Client: An aspartate stands out at this site, at the end of a target strand and paired with a binder arginine. The target is a short-chain dehydrogenase/reductase (SDR) from Aspergillus oryzae, and the binder is a 66-residue minibinder.

Target sequence: MNQTPREITTLARNPANFTPVVDEINANGGQAAGISADLSDTNSVKSAFDKINEQYGGSTLAAAVFNSGGGFVRKPFLELTEEEFASGFESQGKGGFNFAQRTLPLLQKATGLQHPPTLIFTGATASLKGSASFSAFASGKFALRALAQSLAREFGPKGVHVSHVIIDGVIDIPRTKAWTFEHEDAKLDPAAVSYLLLSAFFPSSSLSGGFWMNEGKADCVL

Starting binder: MSEIFIIILAVLAFVIRNRKELKPGKTLTLRVRVGKKVVYELEIEVLDVDPYNQEIRVRPIKKEKR

The predicted pose of the binder on its target:
């Protein structure tokens, strides 16, 4: 009886943001699940992680990735509402905090792995530069960057690799409308999207594998 | 959204396995497989590596459609 080695759980407020990825992974023989969650809402986070524990309580968490586009607002500062400004801190700062608070204890329990358990926070150009009209989004991304640096220093000695990954530029996936957010009639979806990777570290997978690097190519086998 | 997921997974693979291979200017092809099938593929350029802050900066490379 072959056992399934890795399980992927993805969290998002709106299931439309994770269903295509979950379905594609499962259709190709992987194991993925989606859970609705608002990471800026402490009760929603608790509920999501209660479900994760029910489904995967015997499994080892090898990696967690916080990736949120929430709080994206491009607007002249004097037209910005308090709620729009706060949405950056809610989605990035509070969301990142809640995610790390729930994932770091699990990652620490993964000691004994062949590579360190890892927490990744995703940044953007706005993590480095507060461009005009981006004060809400950039403030949130700067706050997330500060959190990532602090956690890297605190948890590295405890065996958890914490990294901040800045993605500089627009990924041309056919469904991103990032540039349409520059129009007044285009509305940002405030949904926070975060990816949580749960991996049973017995992939058995004497053959299945994990992550590879070969000749300038990096393969991740799910 | 999916390509962001690919980038994150592939950079995680680099951070875990090939830290010394991450250098500014290097171009990498990132692939995510489920079983034998490549589900996602993206090229990235490494723009900056800051080991003291455990931070990297990457940029997706866009291919022109034909």
């Amino acid at each position: 009886m072959n056992q399934t080695p890795r399980e992927i759980t993805t969290l998002a407020r709106n299931p439309a943001n994770f269903t295509p990825v979950v379905d594609e992974i499962n259709a190709n023989g992987g194991q993925a699940a989606g859970i609705s969650a608002d990471l800026s809402d402490t009760n929603s986070v608790k509920s999501a992680f209660d479900k994760i524990n029910e489904q995967y309580g015997g499994s080892t968490l090898a990696a967690a990735v916080f990736n949120s586009g929430g709080g994206f607002v491009r607007k002249p500062f004097l037209e910005l509402t308090e709620e729009e400004f706060a949405s950056g801190f809610e989605s990035q700062g509070k969301g990142g905090f809640n995610f790390a608070q729930r994932t770091l204890p699990l990652l620490q329990k993964a000691t004994g792995l062949q590579h360190p358990p890892t927490l990744i926070f995703t940044g953007a150009t706005a993590s480095l530069k507060g461009s005009a009209s981006f004060s809400a989004f950039a403030s949130g991304k700067f706050a997330l960057r500060a959190l990532a640096q602090s956690l890297a220093r605190e948890f590295g000695p405890k065996g958890v690799h914490v990294s901040h990954v800045i993605i500089d530029g627009v990924i041309d996936i056919p469904r991103t409308k990032a540039w349409t957010f520059e129009h007044e009639d285009a509305k940002l979806d405030p949904a926070a999207v975060s990816y949580l990777l749960l991996s049973a570290f017995f992939p058995s997978s004497s053959l299945s594998g994990g992550f590879w690097m070969n000749e300038g190519k990096a393969d991740c086998v799910l | 959204m999916s390509e962001i997921f690919i980038i994150i997974l592939a950079v995680l693979a680099f951070v875990i396995r090939n830290r010394k291979e991450l250098k500014p200017g290097k171009t990498l092809t990132l692939r995510v497989r489920v079983g034998k099938k490549v589900v996602y593929e993206l090229e990235i350029e490494v723009l900056d590596v800051d080991p003291y802050n455990q931070e990297i900066r990457v940029r997706p490379i866009k291919k022109e459609k034909r």

How do they meet?

Consultant: Every structure and binding effect here comes from computation rather than measurement. The aspartate is the target's Asp168. The binder's third strand pairs with the target backbone from His164 to Asp168, and its first strand with the stretch from Gly216 to Leu222, while its helix lies against mostly nonpolar residues. We compare each variant with the incumbent, the best design so far.

Client: The first variant combines p.Ala13Leu, p.Val15Ala and p.Val58Ala. In the binder's helix, Ala13 has no steady contact and Val15 touches target His161; on the third strand, Val58 rests against target Ile167. Is this harmful or helpful?

Consultant: Harmful, the prediction suggests. Ala58 keeps its backbone hydrogen bonds but loses Ile167, and neither Leu13 nor Ala15 finds a steady partner. Trimming the valines probably costs packing, though no substitution can be blamed separately.

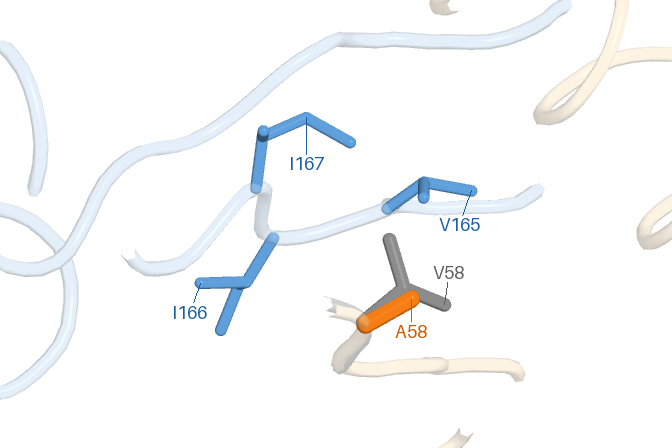
The p.Val58Ala substitution beside target Val165, Ile166 and Ile167, with the old side chain gray, the new one orange and the target's residues blue. In every panel, a dashed line is a polar contact in that particular model; the text follows the consensus of the predictions, so the two can differ.

Client: Next come p.Phe5Tyr, p.Leu12Glu and p.Arg33Ser. Helix residue Phe5 touches target Val21, and Leu12 meets Ile120 and Phe211. On the first strand, Arg33 forms a salt bridge with target Asp219 and backbone bonds with Cys220 and Leu222. How does recognition change?

Consultant: Predicted recognition worsens, and the binder sits differently. Tyr5 moves to target Leu11, Leu39 and Phe66, Glu12 moves to Arg6 and Phe202, and Ser33 loses steady contact. Putting a charge into a nonpolar patch is one plausible cause.

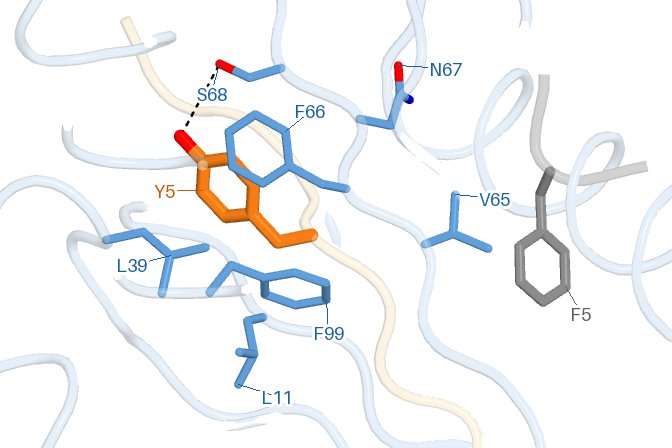
The p.Phe5Tyr substitution near target Leu11, Leu39 and Phe66, with the old binder laid onto the new pose.

Client: On the third strand, Glu55 bridges to target Arg145, hydrogen-bonds to His164 and lies against His164 and Ile166. What does p.Glu55Asp do to binding?

Consultant: Binding is predicted to weaken. Asp55 keeps the salt bridge and hydrogen bond but no longer packs against His164. Despite gains elsewhere, binder Asn53 and Gln54 lose hydrogen bonds to target Arg153 and His161. The shorter side chain may strain this polar cluster.

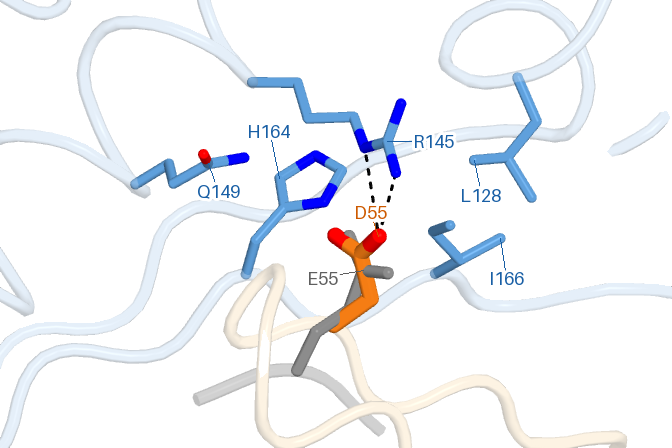
The p.Glu55Asp substitution with target Arg145, Gln149, His164 and Ile166.

Client: Met1, at the binder's tip, has no steady target contact. Does the p.Met1Phe variant hold on as well?

Consultant: Yes, about as well in the model. Phe1 finds no lasting partner either, and extra packing along the helix brings no clear gain. The starting design remains the incumbent.

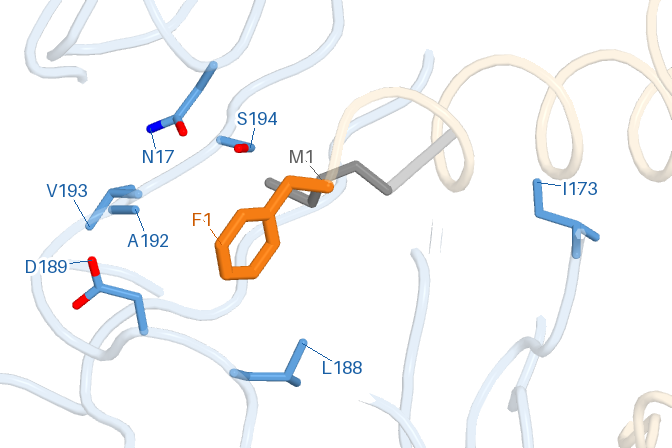
The p.Met1Phe substitution near target Asn17, Ile173 and Leu188.

Client: Helix residue Arg17 hydrogen-bonds to the backbone of target Phe211. Would you tag p.Arg17His better, worse or a tie?

Consultant: Better, as computed, so this becomes the incumbent. His17 gives up that bond and settles against target His115. The compact ring may fit well there, although the contacts do not establish that a ring is needed.

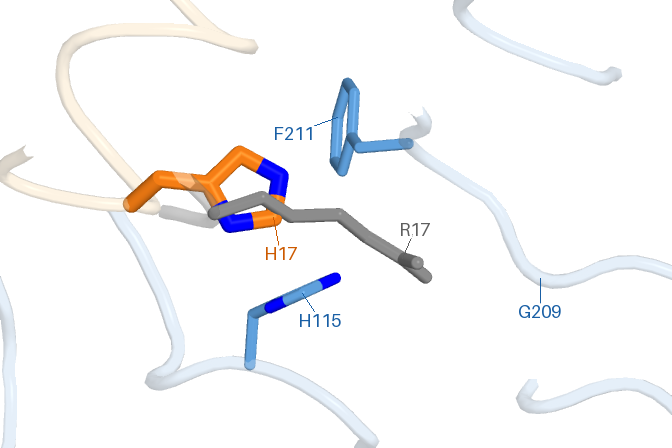
The p.Arg17His substitution with target His115, Gly209 and Phe211.

Client: Pro60, on the third strand, rests on target Ile167 and Ile171. Does p.Pro60Ile help or harm?

Consultant: It harms predicted binding. Ile60 packs against target Ile167 and Val170 and makes backbone bonds with Gly169 and Ile171; unlike proline, it has an amide hydrogen to donate. But the binder shifts, gaining target Pro20 and Glu24 while its helix loses contacts with Val165, Ile167 and Phe211. That trade may be unfavorable in this sequence.

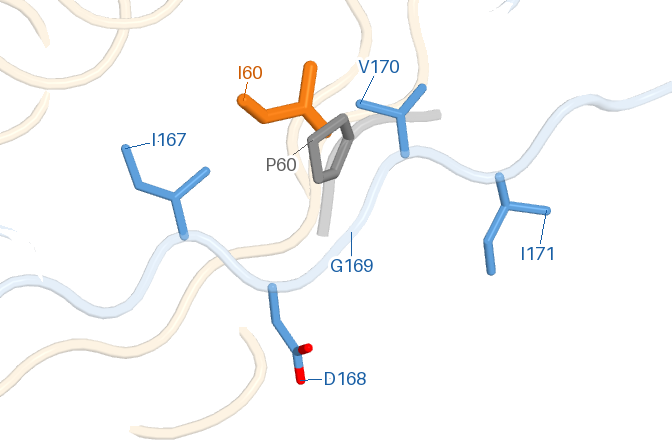
The p.Pro60Ile substitution beside target Ile167 through Ile171.

Client: Consider p.Glu3Asp, p.Arg57Asp and p.Arg59Trp. Helix residue Glu3 touches target Ile171, and both third-strand arginines form salt bridges with Asp168 in the incumbent. What happens to recognition?

Consultant: It worsens in the model. Asp3 only grazes target Asn67. Trp59 lies against Asp168, Gly169 and Ile173, but both bridges are gone, and Asp57 puts a negative charge beside Asp168. Lost attraction and added repulsion are likely contributors.

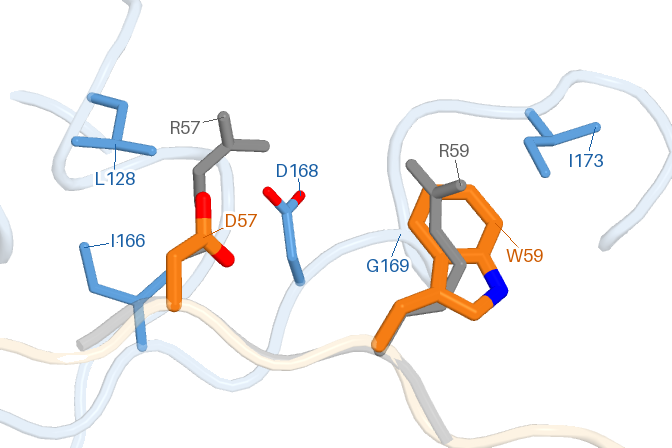
The p.Arg57Asp and p.Arg59Trp substitutions around target Ile166, Asp168 and Ile173.

Client: Ile61, further along that strand, has no steady target contact. What consequence does p.Ile61Lys have?

Consultant: Weaker binding is expected. Lys61 makes no steady contact either, yet the binder shifts and loses packing against target Glu24, Ile25 and Phe211. The effect is presumably indirect, perhaps through the binder's own fold.

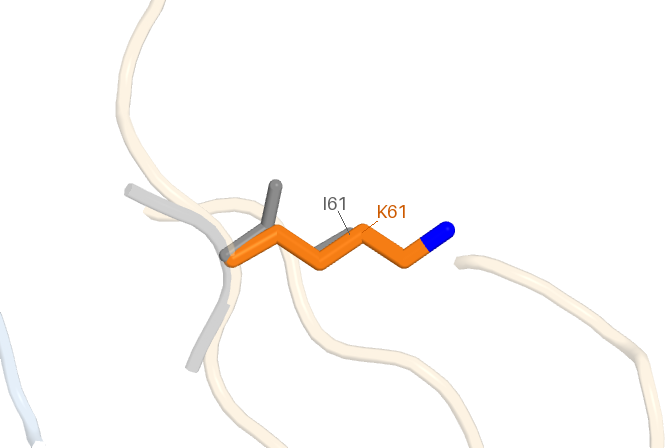
The p.Ile61Lys substitution, with no target residue close enough to be drawn.

Client: Lys37, on the second strand, touches and hydrogen-bonds to target Asn28. Does the p.Lys37Arg variant hold on as well?

Consultant: No, its predicted hold is weaker. Arg37 keeps both interactions, while binder Val34 loses target Ile25. The contacts offer little explanation beyond that.

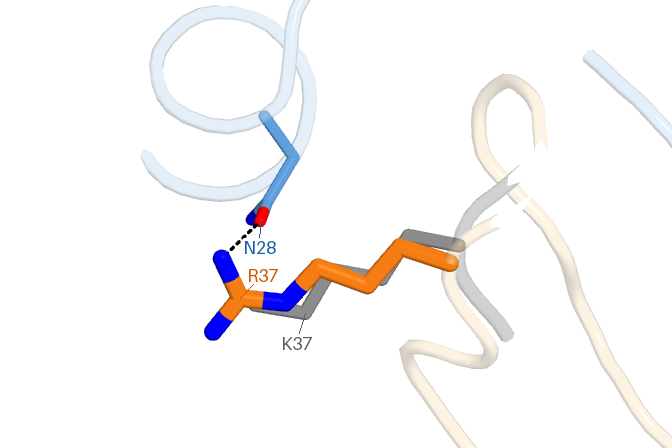
The p.Lys37Arg substitution beside target Asn28.

Client: Leu47, also on the second strand, leans on target Asp168. Is p.Leu47Val better, worse or a tie?

Consultant: Worse, by prediction. Val47 has no steady contact and the binder shifts, its Arg57 gaining target Leu128 and its Val39 losing Asn28. Valine is probably too short to reach Asp168.

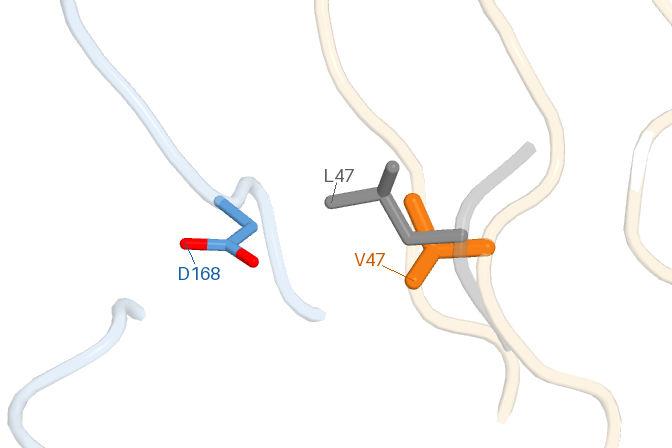
The p.Leu47Val substitution near target Asp168.

Client: Now take p.Leu12Ile, p.Ala13Lys and p.Lys62Pro. In the incumbent, Leu12 and Ala13 touch target Phe211, while third-strand Lys62 brushes Asp172. Harmful or helpful?

Consultant: Harmful, going by the model. Ile12 turns to target Val65 and Ile120, Lys13 lies along Phe211 and Cys220, and Pro62 has no steady partner. The binder shifts, and its Lys37 loses packing on Asn28. Repacking the helix or putting proline in a strand could each be responsible.

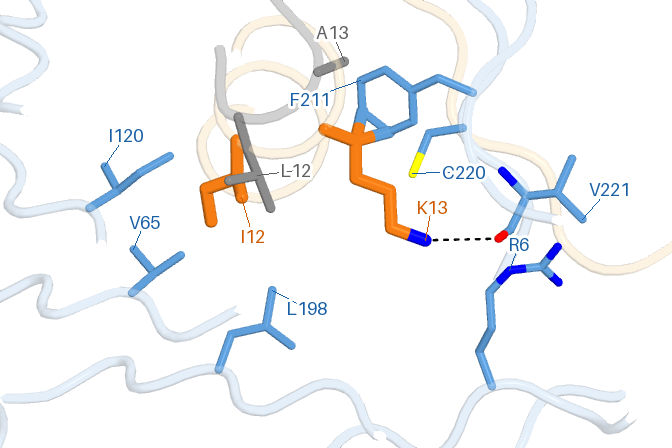
The p.Leu12Ile and p.Ala13Lys substitutions among target Val65, Ile120, Phe211 and Cys220.

Client: Helix residue Val15 has no steady target contact in this incumbent. How does p.Val15Arg alter recognition?

Consultant: Predicted recognition becomes far worse. Arg15 gains no lasting partner, and the binder shifts, losing contacts with target Ile25, Phe211 and Asp168. A long, charged side chain may be hard to accommodate on this part of the helix.

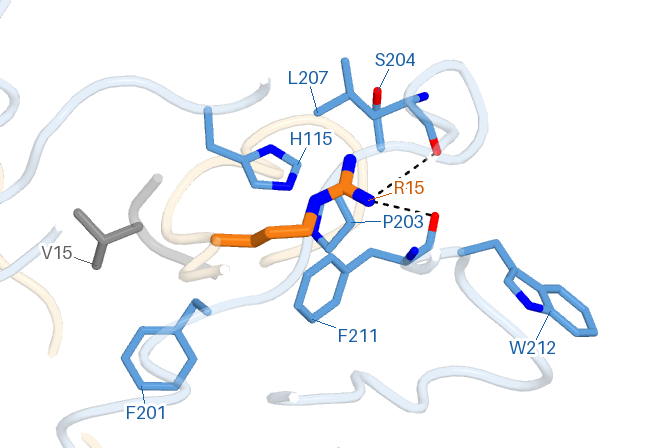
The p.Val15Arg substitution near target His115, Phe201 and Phe211, with the old binder laid onto the new pose.

Client: What follows from p.Leu9Ile, p.Phe14Pro and p.Val34Tyr? In the helix, Leu9 touches target Leu198 and Cys220, and Phe14 has no steady contact. First-strand Val34 nestles among target Ile25, Asn28, Gly29 and Leu222.

Consultant: Computed binding becomes far weaker, with a different pose. Ile9 only skims other residues, Pro14 meets target Gln114, and Tyr34 keeps its neighbors except Gly29. Proline disrupts helices, making it a suspect, but its effect is not isolated.

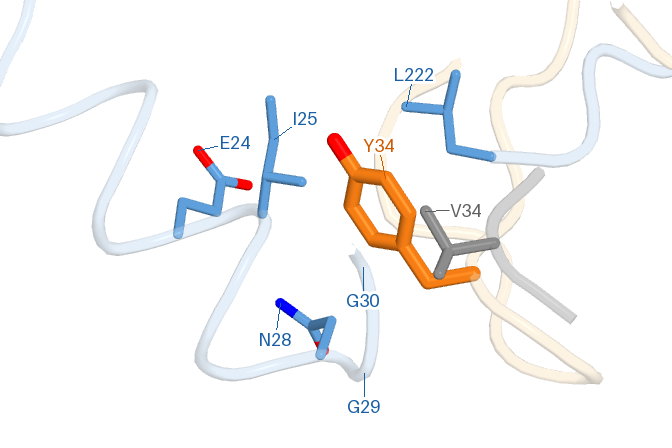
The p.Val34Tyr substitution with target Ile25, Asn28, Gly29 and Leu222.

Client: Take p.Val11Phe, p.Leu47Arg and p.Pro60Tyr. Helix residue Val11 touches target Val165, Leu47 touches Asp168, and Pro60 touches Ile167 and Ile171. Does this variant hold on as well?

Consultant: No, it is predicted to hold less well. Phe11 scarcely reaches Val165, and Tyr60 lies on target Ile167 and Val170 as the binder shifts. Arg47 bridges to Asp168, but binder Arg59 loses its own bridge. The added charge may merely replace an existing interaction, while the aromatic rings may fit poorly.

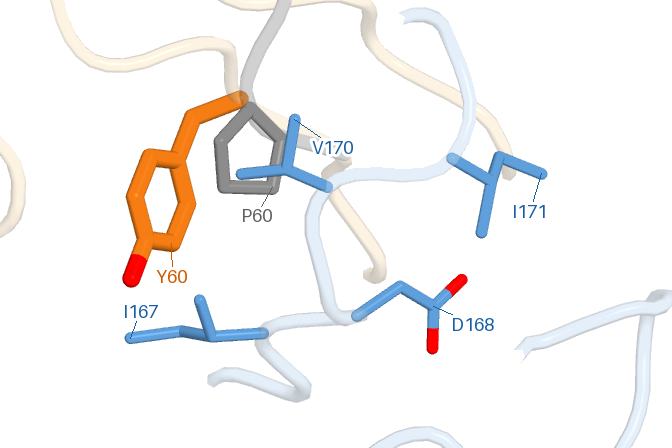
The p.Pro60Tyr substitution beside target Ile167, Val170 and Ile171.

Client: How would you tag p.Ile16Val, p.His17Arg and p.Pro60Ile together? In the helix, Ile16 touches target His115 and Phe211, and His17 touches His115. Pro60 still rests on Ile167 and Ile171.

Consultant: Better in the prediction, making this the incumbent. The binder shifts: Val16 reaches target Ile120 and Ser163, Arg17 lies against His115, and Ile60 keeps Ile167. Binder Ser2 and Ile6 gain target Glu24, though some other helix contacts go. Since p.Pro60Ile hurt alone and Arg17 previously lost to histidine, context evidently matters. The smaller Val16 may let the helix settle, but no variant tests it alone.

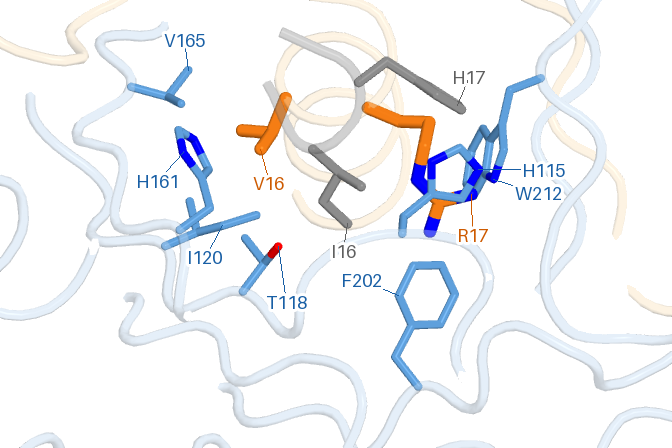
The p.His17Arg and p.Ile16Val substitutions near target His115, Thr118 and Ile120.

Client: Consider p.Leu12Met, p.Arg33Val and p.Glu55Gln. Leu12 now touches target Ile120, Val165 and Ile167. Arg33 bridges to Asp219, and Glu55 to Arg145. Harmful or helpful?

Consultant: Neither, the model suggests, so the incumbent stays. Met12 adds target Thr122. Val33 keeps its packing and backbone bonds, and Gln55 still hydrogen-bonds to His164, though it loses Ile166. Both salt bridges disappear, so they may be dispensable, or extra packing, including binder Ala10 on target Leu222, may compensate.

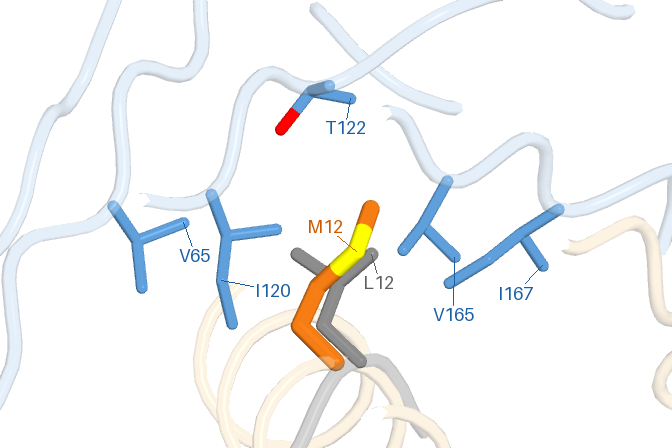
The p.Leu12Met substitution among target Ile120, Thr122, Val165 and Ile167.

Client: Which design comes out best overall?

Consultant: The one carrying p.Ile16Val and p.Pro60Ile, with Arg17 restored. It is predicted to bind far better than the start, with a confidently modelled interface.

Final binder: MSEIFIIILAVLAFVVRNRKELKPGKTLTLRVRVGKKVVYELEIEVLDVDPYNQEIRVRIIKKEKR

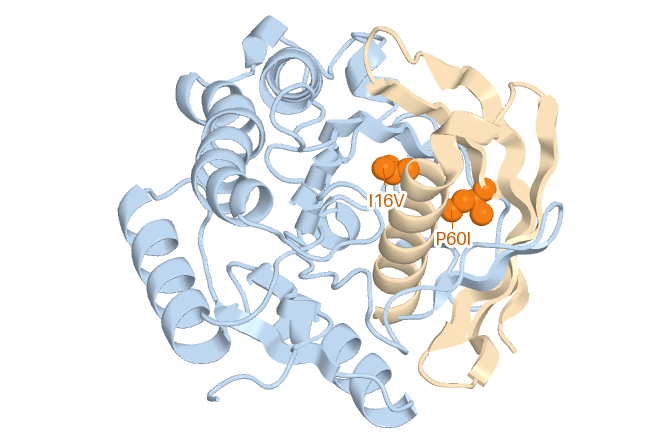
The final complex, with the target pale blue, the binder pale orange and side chains that differ from the start as orange spheres.

Client: What does this target want from a binder?

Consultant: The predictions favor backbone pairing along both target strands, through binder positions 29, 31 and 33 on one side and 54, 56 and 58 on the other. Between them, they favor nonpolar helix residues: Leu9 against target Leu198 and Leu222, leucine or perhaps methionine at 12 against Ile120, Val165 and Ile167, and compact valines at 15 and 16. Binder Val58 and Ile60 cover target Ile167, although Ile60 is favored only alongside Val16 and Arg17.

Around target Asp168, they favor arginines at binder positions 57 and 59 and the reach of Leu47. At 55, glutamate suits target Arg145 and His164, and glutamine is tolerated in combination, so length may matter more than charge.

They argue against aspartate at 55, arginine at 15 or 37, valine at 47 and lysine at 61. With less certainty, because these came in groups, they also discourage negative charge at 12 or 57 and proline within the helix.